# Nanobody replacements at an acylphosphatase surface

The target is an acylphosphatase from Apocrita, the group containing wasps, bees and ants. The binder is a nanobody of 117 residues, numbered sequentially rather than by an antibody scheme.

Target sequence: MQAVDDPLCREPLISVEFEVFGKVQGVYFPKYVKDICLQLKICGWVKNSKTGTILGKMQGPRALVDQMAQWLTSVGSPGSEIHHCEFTNWETVTKQQYQGFMIRF

Starting nanobody: EVQLVESGGGLVQPGGSLRLSCAASGGISSGDYMGWFRQAPGKEREFVAAIDLGDGETAYADSVKGRFTISADNSKNTAYLQMNSLKPEDTAVYYCAKQNDYGDEDWGQGTLVTVSS

Computed backbone of the complex, before any changes:
């Protein structure tokens, strides 16, 4: 472990995939996800799935990813009804692998 | 049902420019996303560029960033892809796509872009 005053010591970057279940499409859910993630400097992508869910991947500092996960689970876009949210493929990464946050096809 | 019609493809020399257009019958709305994808022979279709029709935010594949610009004119129900500084590796069939806020996708028939001497 490097010295405690090393300026290059960074909070770990976390990568996670998510799927939000419920009445979550047709309520601009991906746009809200994109806007919040851009504000939090979380990178990744989000989309409406063919099965009626919201799918995505996000990467950022652990605290900010946890904050976004809470929003995905408990808040959502106005008019959404979140039944549950799944988070998978948690891993630590050495750098953010996407430039910004985008809505995918 | 929405139909997407691409135009503007053709043969161009390296370093040249082309502008692709995608007209959407049935209209476009601020809840829609439009994008361009391309497929070279023997390769998988790959993302090129996309635009959020509500706020105008854009995204690009790394391979085209700085050379290609996506835009849209909502009053004309049309998206555009301005392609500058074209390279032989940009040779592909270019497809326009539109996605609504329910994940429904519409795809065009494609327009061929060939970049060669």
């Amino acid at each position: 472990m490097q010295a405690v005053d090393d300026p290059l010591c960074r909070e770990p970057l976390i990568s996670v995939e998510f799927e939000v279940f419920g009445k979550v499409q047709g309520v601009y859910f991906p746009k809200y996800v994109k806007d919040i993630c851009l504000q939090l400097k979380i990178c990744g992508w989000v989309k409406n799935s063919k099965t009626g869910t919201i799918l995505g991947k996000m990467q950022g500092p652990r605290a900010l990813v946890d904050q976004m996960a809470q929003w995905l689970t408990s808040v959502g876009s106005p008019g959404s009804e979140i039944h549950h949210c799944e988070f998978t493929n948690w891993e630590t990464v050495t750098k953010q692998q996407y430039q910004g946050f985008m809505i995918r096809f | 049902e929405v139909q997407l019609v691409e135009s503007g493809g053709g043969l161009v020399q390296p370093g040249g420019s082309l502008r692709l257009s995608c007209a959407a019958s049935g209209g476009i709305s601020s809840g829609d996303y439009m994008g361009w994808f391309r497929q070279a022979p023997g390769k998988e279709r790959e993302f090129v560029a996309a635009i959020d029709l509500g706020d105008g935010e854009t995204a690009y594949a790394d391979s085209v960033k700085g050379r290609f610009t996506i835009s849209a004119d909502n009053s004309k129900n049309t998206a555009y892809l301005q392609m500058n500084s074209l390279k032989p590796e940009d040779t592909a069939v270019y497809y326009c796509a539109k996605q609504n806020d329910y994940g429904d996708e519409d795809w065009g028939q494609g327009t061929l872009v060939t970049v060669s001497s």

The site includes the target's Gly26 and Tyr28 loop, helical Lys31 and Lys34, and the C-terminal stretch from strand residues Met102 and Ile103 to Phe105. Initially, the binder's CDR3 lies against the loop, its CDR2 residues Asp52 and Asp55 form salt bridges with both lysines, and its Phe37, Ala97 and Gln99 gather around the terminal phenylalanine.

All structures and changes in binding described here come from computation, not experiment. Each mutant is built from and compared with the working design, the best one so far.

1. D104Y/E105Q, in CDR3, is predicted to be harmless but brings no clear gain. Neither residue at binder position 104 holds a steady contact. Gln105 rests on target Phe105, which the glutamate only grazed, and binder Gln99 gains a hydrogen bond to the target's Arg104 backbone. The starting nanobody remains the working design.

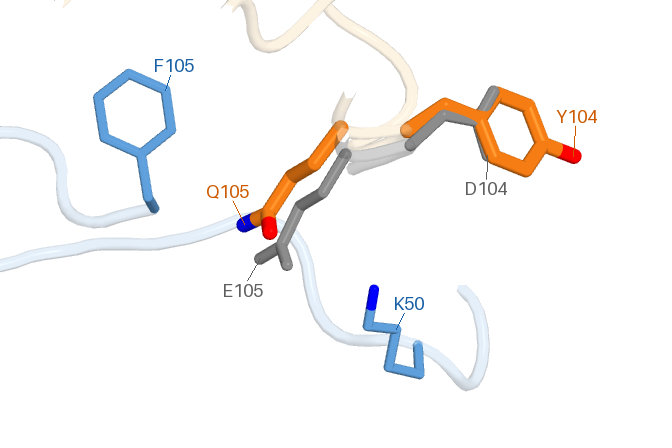
D104Y/E105Q near target Lys50 and Phe105, with old side chains gray, new ones orange and target residues blue. In every panel, a dashed line is a polar contact in that particular model; the text counts only contacts that most of the models share.

2. Y33R, in CDR1, gives a better predicted binder and is carried forward. The tyrosine lay against target Ile103; the arginine reaches Phe105 too, perhaps because its long, flexible chain can span both. The pose shifts, and binder Asp55 loses its salt bridge to target Lys31 but also escapes the like charge of target Asp35, which may contribute.

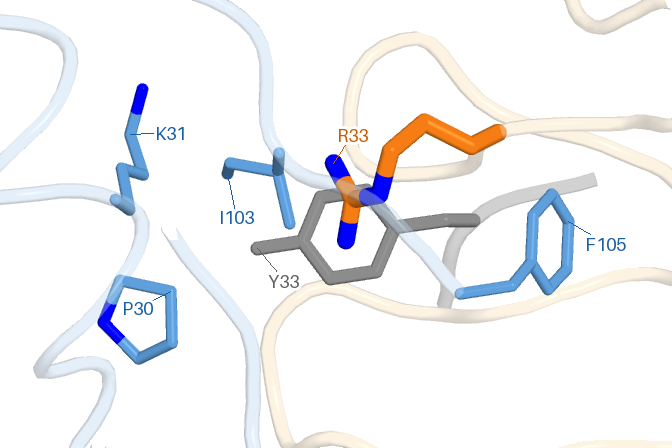
Y33R with target Pro30, Lys31, Ile103 and Phe105.

3. Q99L, in CDR3, is expected to reduce affinity. The glutamine touched target Phe105, and leucine adds Ile103 and Arg104. However, the pose moves, binder Arg33 leaves Phe105, and binder Asp52 and Asp55 lose their salt bridges to target Lys34. The extra local contact apparently costs more elsewhere, so Gln99 stays.

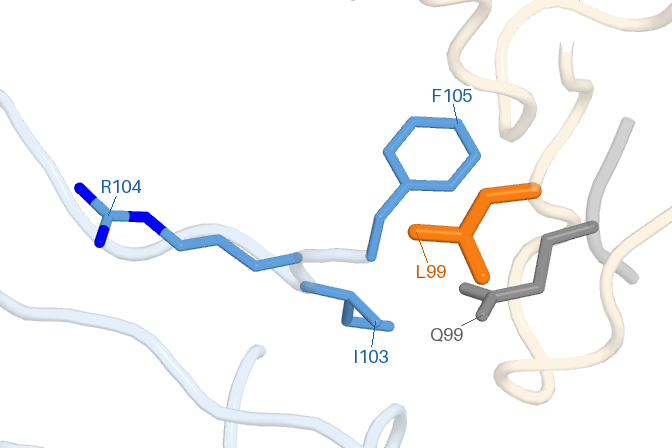
Q99L with target Ile103, Arg104 and Phe105.

4. R33N/D101Y, in CDR1 and CDR3, is predicted to be harmful and is set aside. Binder Arg33 had covered target Ile103 and Phe105, while binder Asp101 lay against target Tyr28 and Lys31. The mutant cannot be placed reliably on the target, and neither replacement can be singled out as the cause.

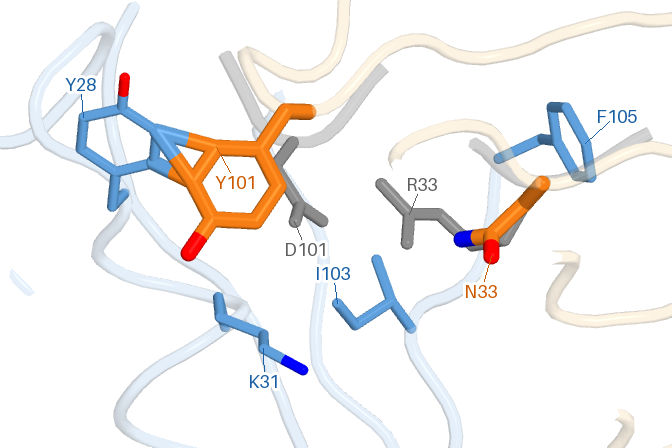
R33N/D101Y with target Tyr28, Lys31, Ile103 and Phe105.

5. R33N/E57N yields a poorer predicted binder and is dropped. Asn33 still touches target Phe105 but trades arginine's packing against Ile103 for a hydrogen bond to its backbone. In CDR2, where Glu57 hardly met the target, Asn57 bonds to the target's Gln99 backbone, while binder Ala59 loses target Met102. The new hydrogen bonds may not repay the lost nonpolar contact.

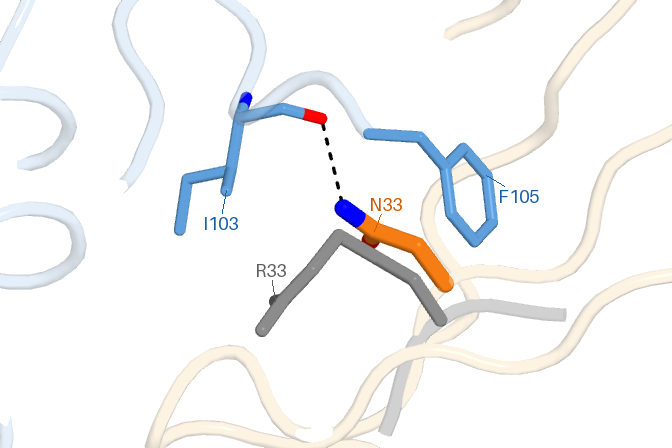
R33N with target Ile103 and Phe105.

6. A50V/Y102V is predicted to be advantageous and becomes the working design. In CDR2, Val50 sits against target Phe105, which alanine only brushed, plausibly filling a hydrophobic gap. In CDR3, Val102 keeps the tyrosine's contact with target Tyr28 but gives up Gly26. Binder Glu57 also takes over from Ala59 against target Met102. The credit belongs to the pair.

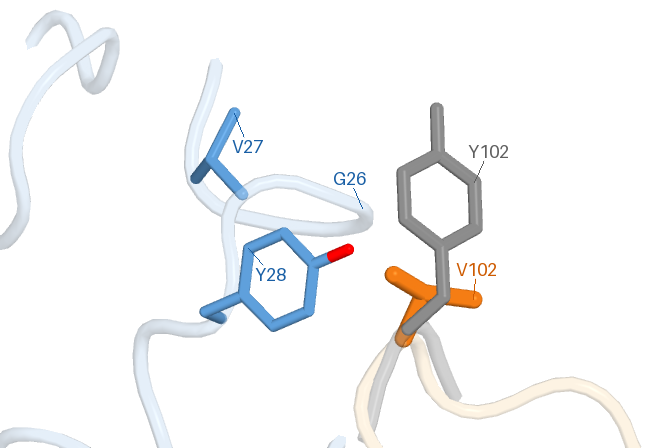
Y102V with target Gly26, Val27 and Tyr28.

7. G35E, in CDR1, is expected to reduce affinity sharply, so the glycine stays. It lies just at the edge of target Phe105, and the glutamate version has no dependable bound structure. A likely explanation is that a large, charged side chain does not fit beside the enclosed ring.

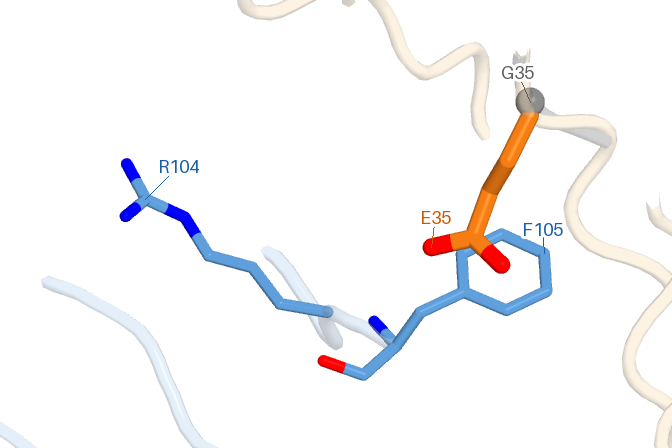
G35E laid onto the earlier design's pose, with target Arg104 and Phe105.

8. E57R, in CDR2, is expected to enhance affinity and joins the working design. Both glutamate and arginine lie against target Met102, and no new salt bridge appears, so the contacts do not explain the gain.

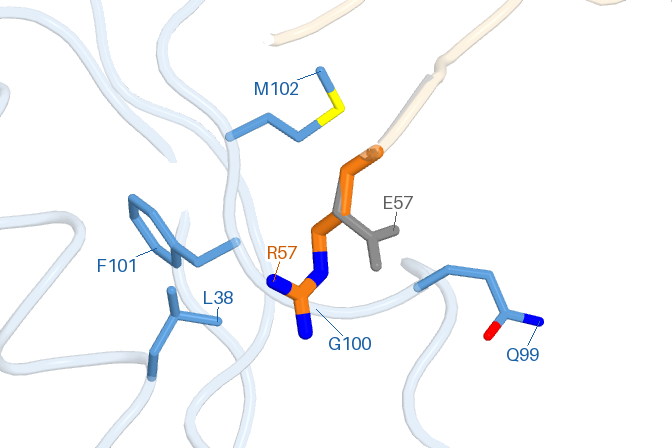
E57R with target Leu38, Gln99, Gly100, Phe101 and Met102.

9. V102L, in CDR3, is predicted to be helpful and is kept. Valine touched target Tyr28, whereas leucine covers Gly26 as well, and neighboring binder Asp101 gains contact with target Lys31. The longer aliphatic chain probably fits the loop more fully, since glycine leaves its backbone open to close approach.

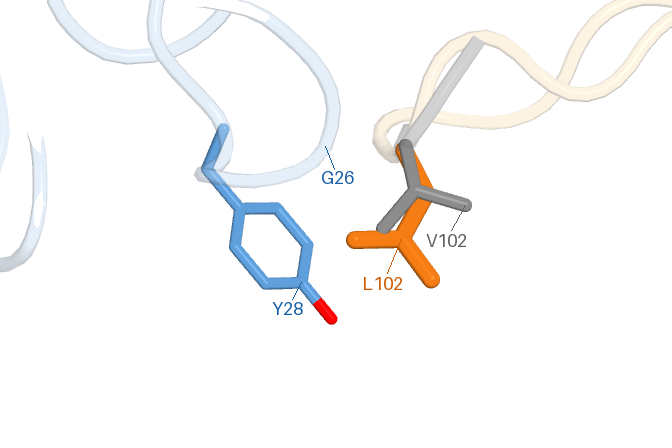
V102L with target Gly26 and Tyr28.

10. D101R/L102F makes a much poorer predicted binder and is discarded. The original CDR3 pair covered target Gly26, Tyr28 and Lys31; the new pair yields no trustworthy placement. Arginine could be repelled by Lys31, or the added bulk could crowd the loop, but these effects cannot be separated.

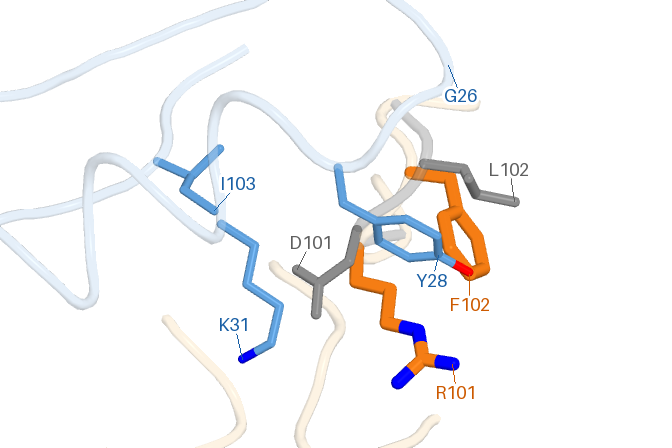
D101R/L102F laid onto the earlier design's pose, with target Gly26, Tyr28, Lys31 and Ile103.

11. E105Y, in CDR3, is predicted to be severely damaging and is not kept. Binder Glu105 by now rests against target Phe105, and with tyrosine the binding arrangement becomes uncertain. Glutamine was tolerated here in the first mutant, so ring bulk is a likelier problem than loss of charge.

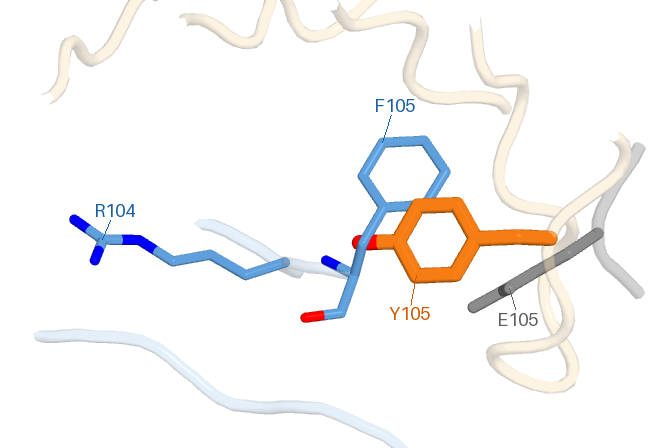
E105Y laid onto the earlier design's pose, with target Arg104 and Phe105.

12. Q99D/L102Y is expected to reduce affinity greatly, leaving the working design unchanged. Binder Gln99 had met target Phe105, and binder Leu102 the Gly26 and Tyr28 loop; no convincing complex emerges without them. Earlier designs docked with tyrosine at 102, which casts suspicion on the shorter, charged aspartate without isolating it.

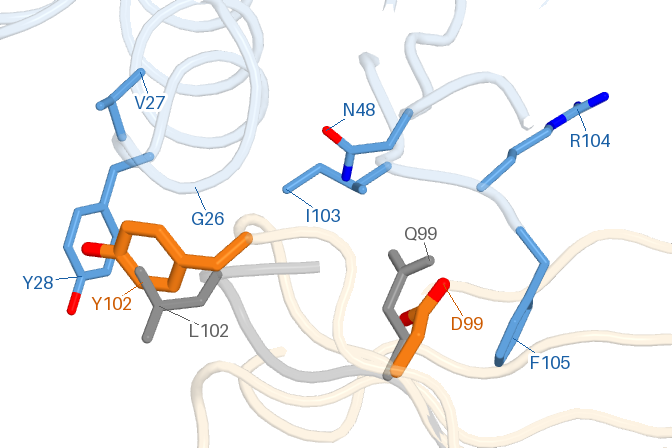
Q99D/L102Y laid onto the earlier design's pose, with target Gly26, Val27, Tyr28, Asn48, Ile103, Arg104 and Phe105.

13. Q99I is a far poorer predicted binder and is also dropped. Where glutamine lay against target Phe105, isoleucine gives no reliable docking. Together with the leucine result, this suggests that the position needs glutamine's unbranched stem or polar tip more than added hydrophobicity.

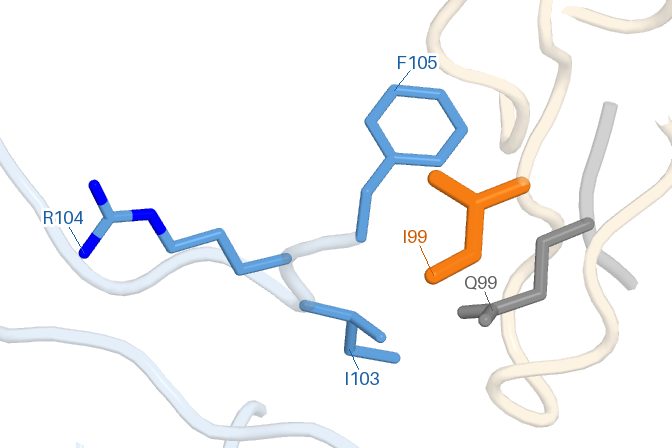
Q99I with target Ile103, Arg104 and Phe105.

14. G103Q, in CDR3, is predicted to be very harmful, and the glycine is retained. It only skimmed target Asn48, while glutamine presses against Pro30, Asn48 and Ile103. The pose shifts, breaking binder Asp52's salt bridge to target Lys34 and pulling binder Val50 off target Met102 and binder Arg57 off target Gly100. The added side chain seems to lever CDR2 away.

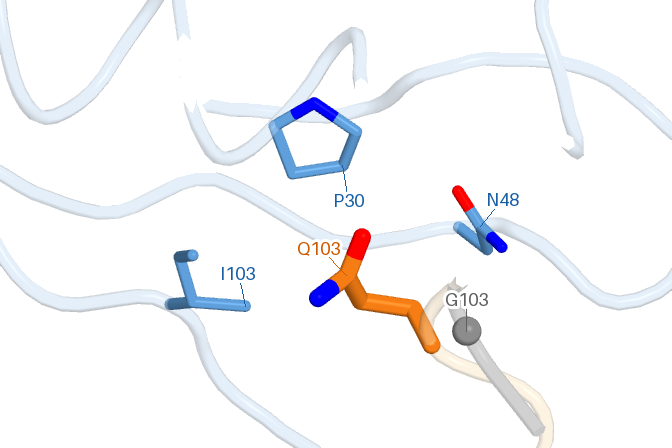
G103Q with target Pro30, Asn48 and Ile103.

15. A59T, in CDR2, is expected to lower affinity substantially and goes no further. Alanine makes only glancing contact with target Met102 and Arg104, yet the threonine mutant cannot be positioned with confidence. Its branched side chain may lack room, though the contacts do not establish this.

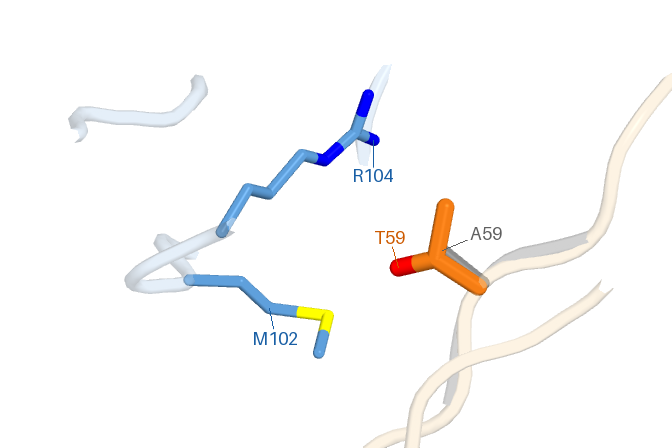
A59T laid onto the earlier design's pose, with target Met102 and Arg104.

16. D101S, in CDR3, is predicted to be highly damaging, so Asp101 stays. The aspartate sits against target Tyr28 and Lys31, and with serine the placement is unresolved. Since even a small residue fares badly, bulk alone seems not to be the issue here; aspartate's shape or its negative charge near the lysine may matter.

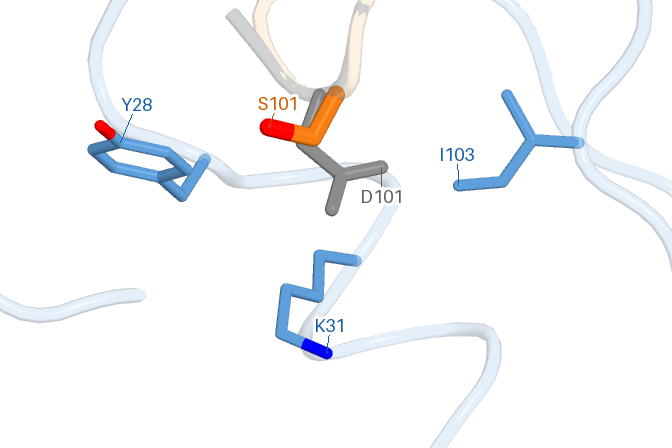
D101S laid onto the earlier design's pose, with target Tyr28, Lys31 and Ile103.

17. R57E, restoring the original CDR2 residue, gives a poorer predicted binder and is not adopted. Arginine now touches target Gly100 and Met102, while glutamate reaches only Met102. This agrees with the earlier gain and suggests that arginine's reach is useful.

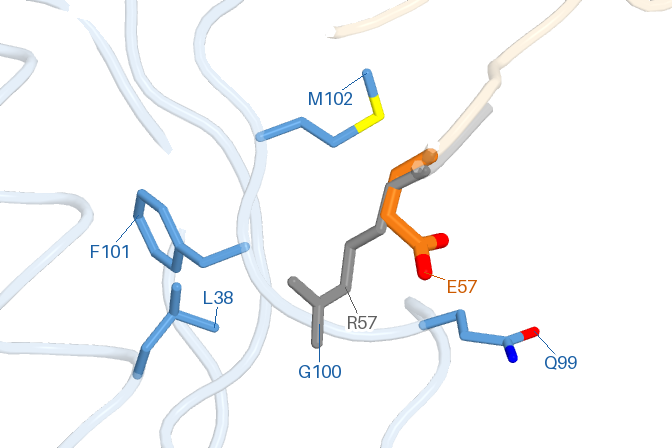
R57E with target Leu38, Gln99, Gly100, Phe101 and Met102.

The best design overall carries Y33R/A50V/E57R/Y102L. It is a far better predicted binder than the starting nanobody, and its interface is modelled with confidence.

Final nanobody: EVQLVESGGGLVQPGGSLRLSCAASGGISSGDRMGWFRQAPGKEREFVAVIDLGDGRTAYADSVKGRFTISADNSKNTAYLQMNSLKPEDTAVYYCAKQNDLGDEDWGQGTLVTVSS

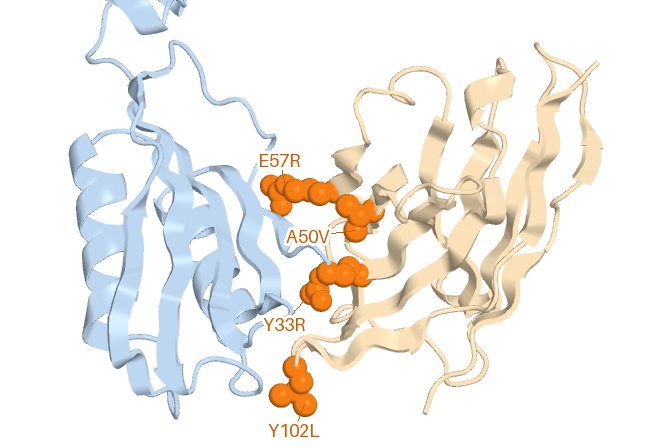
The whole final complex, with the target pale blue, the binder pale orange and side chains that differ from the start as orange spheres.

The predictions favor a binder that closely surrounds target Phe105, using hydrophobic Phe37, Val50 and Ala97 alongside the long polar chains of Arg33, Gln99 and Glu105. Binder Arg33 also covers target Ile103, while binder Val50 and Arg57 share target Met102. At the target's Gly26 and Tyr28 loop, they prefer leucine over valine at binder position 102, with aspartate at 101 beside target Lys31. They also favor preserving the salt bridge from binder Asp52 to target Lys34, which disappears in two poorer mutants.

The predictions argue against enlarging binder Gly35, Ala59 or Gly103, putting a branched hydrophobic residue at 99 or tyrosine at 105, and giving up Asp101. On this surface, they favor added contact only when the rest of the interface stays seated.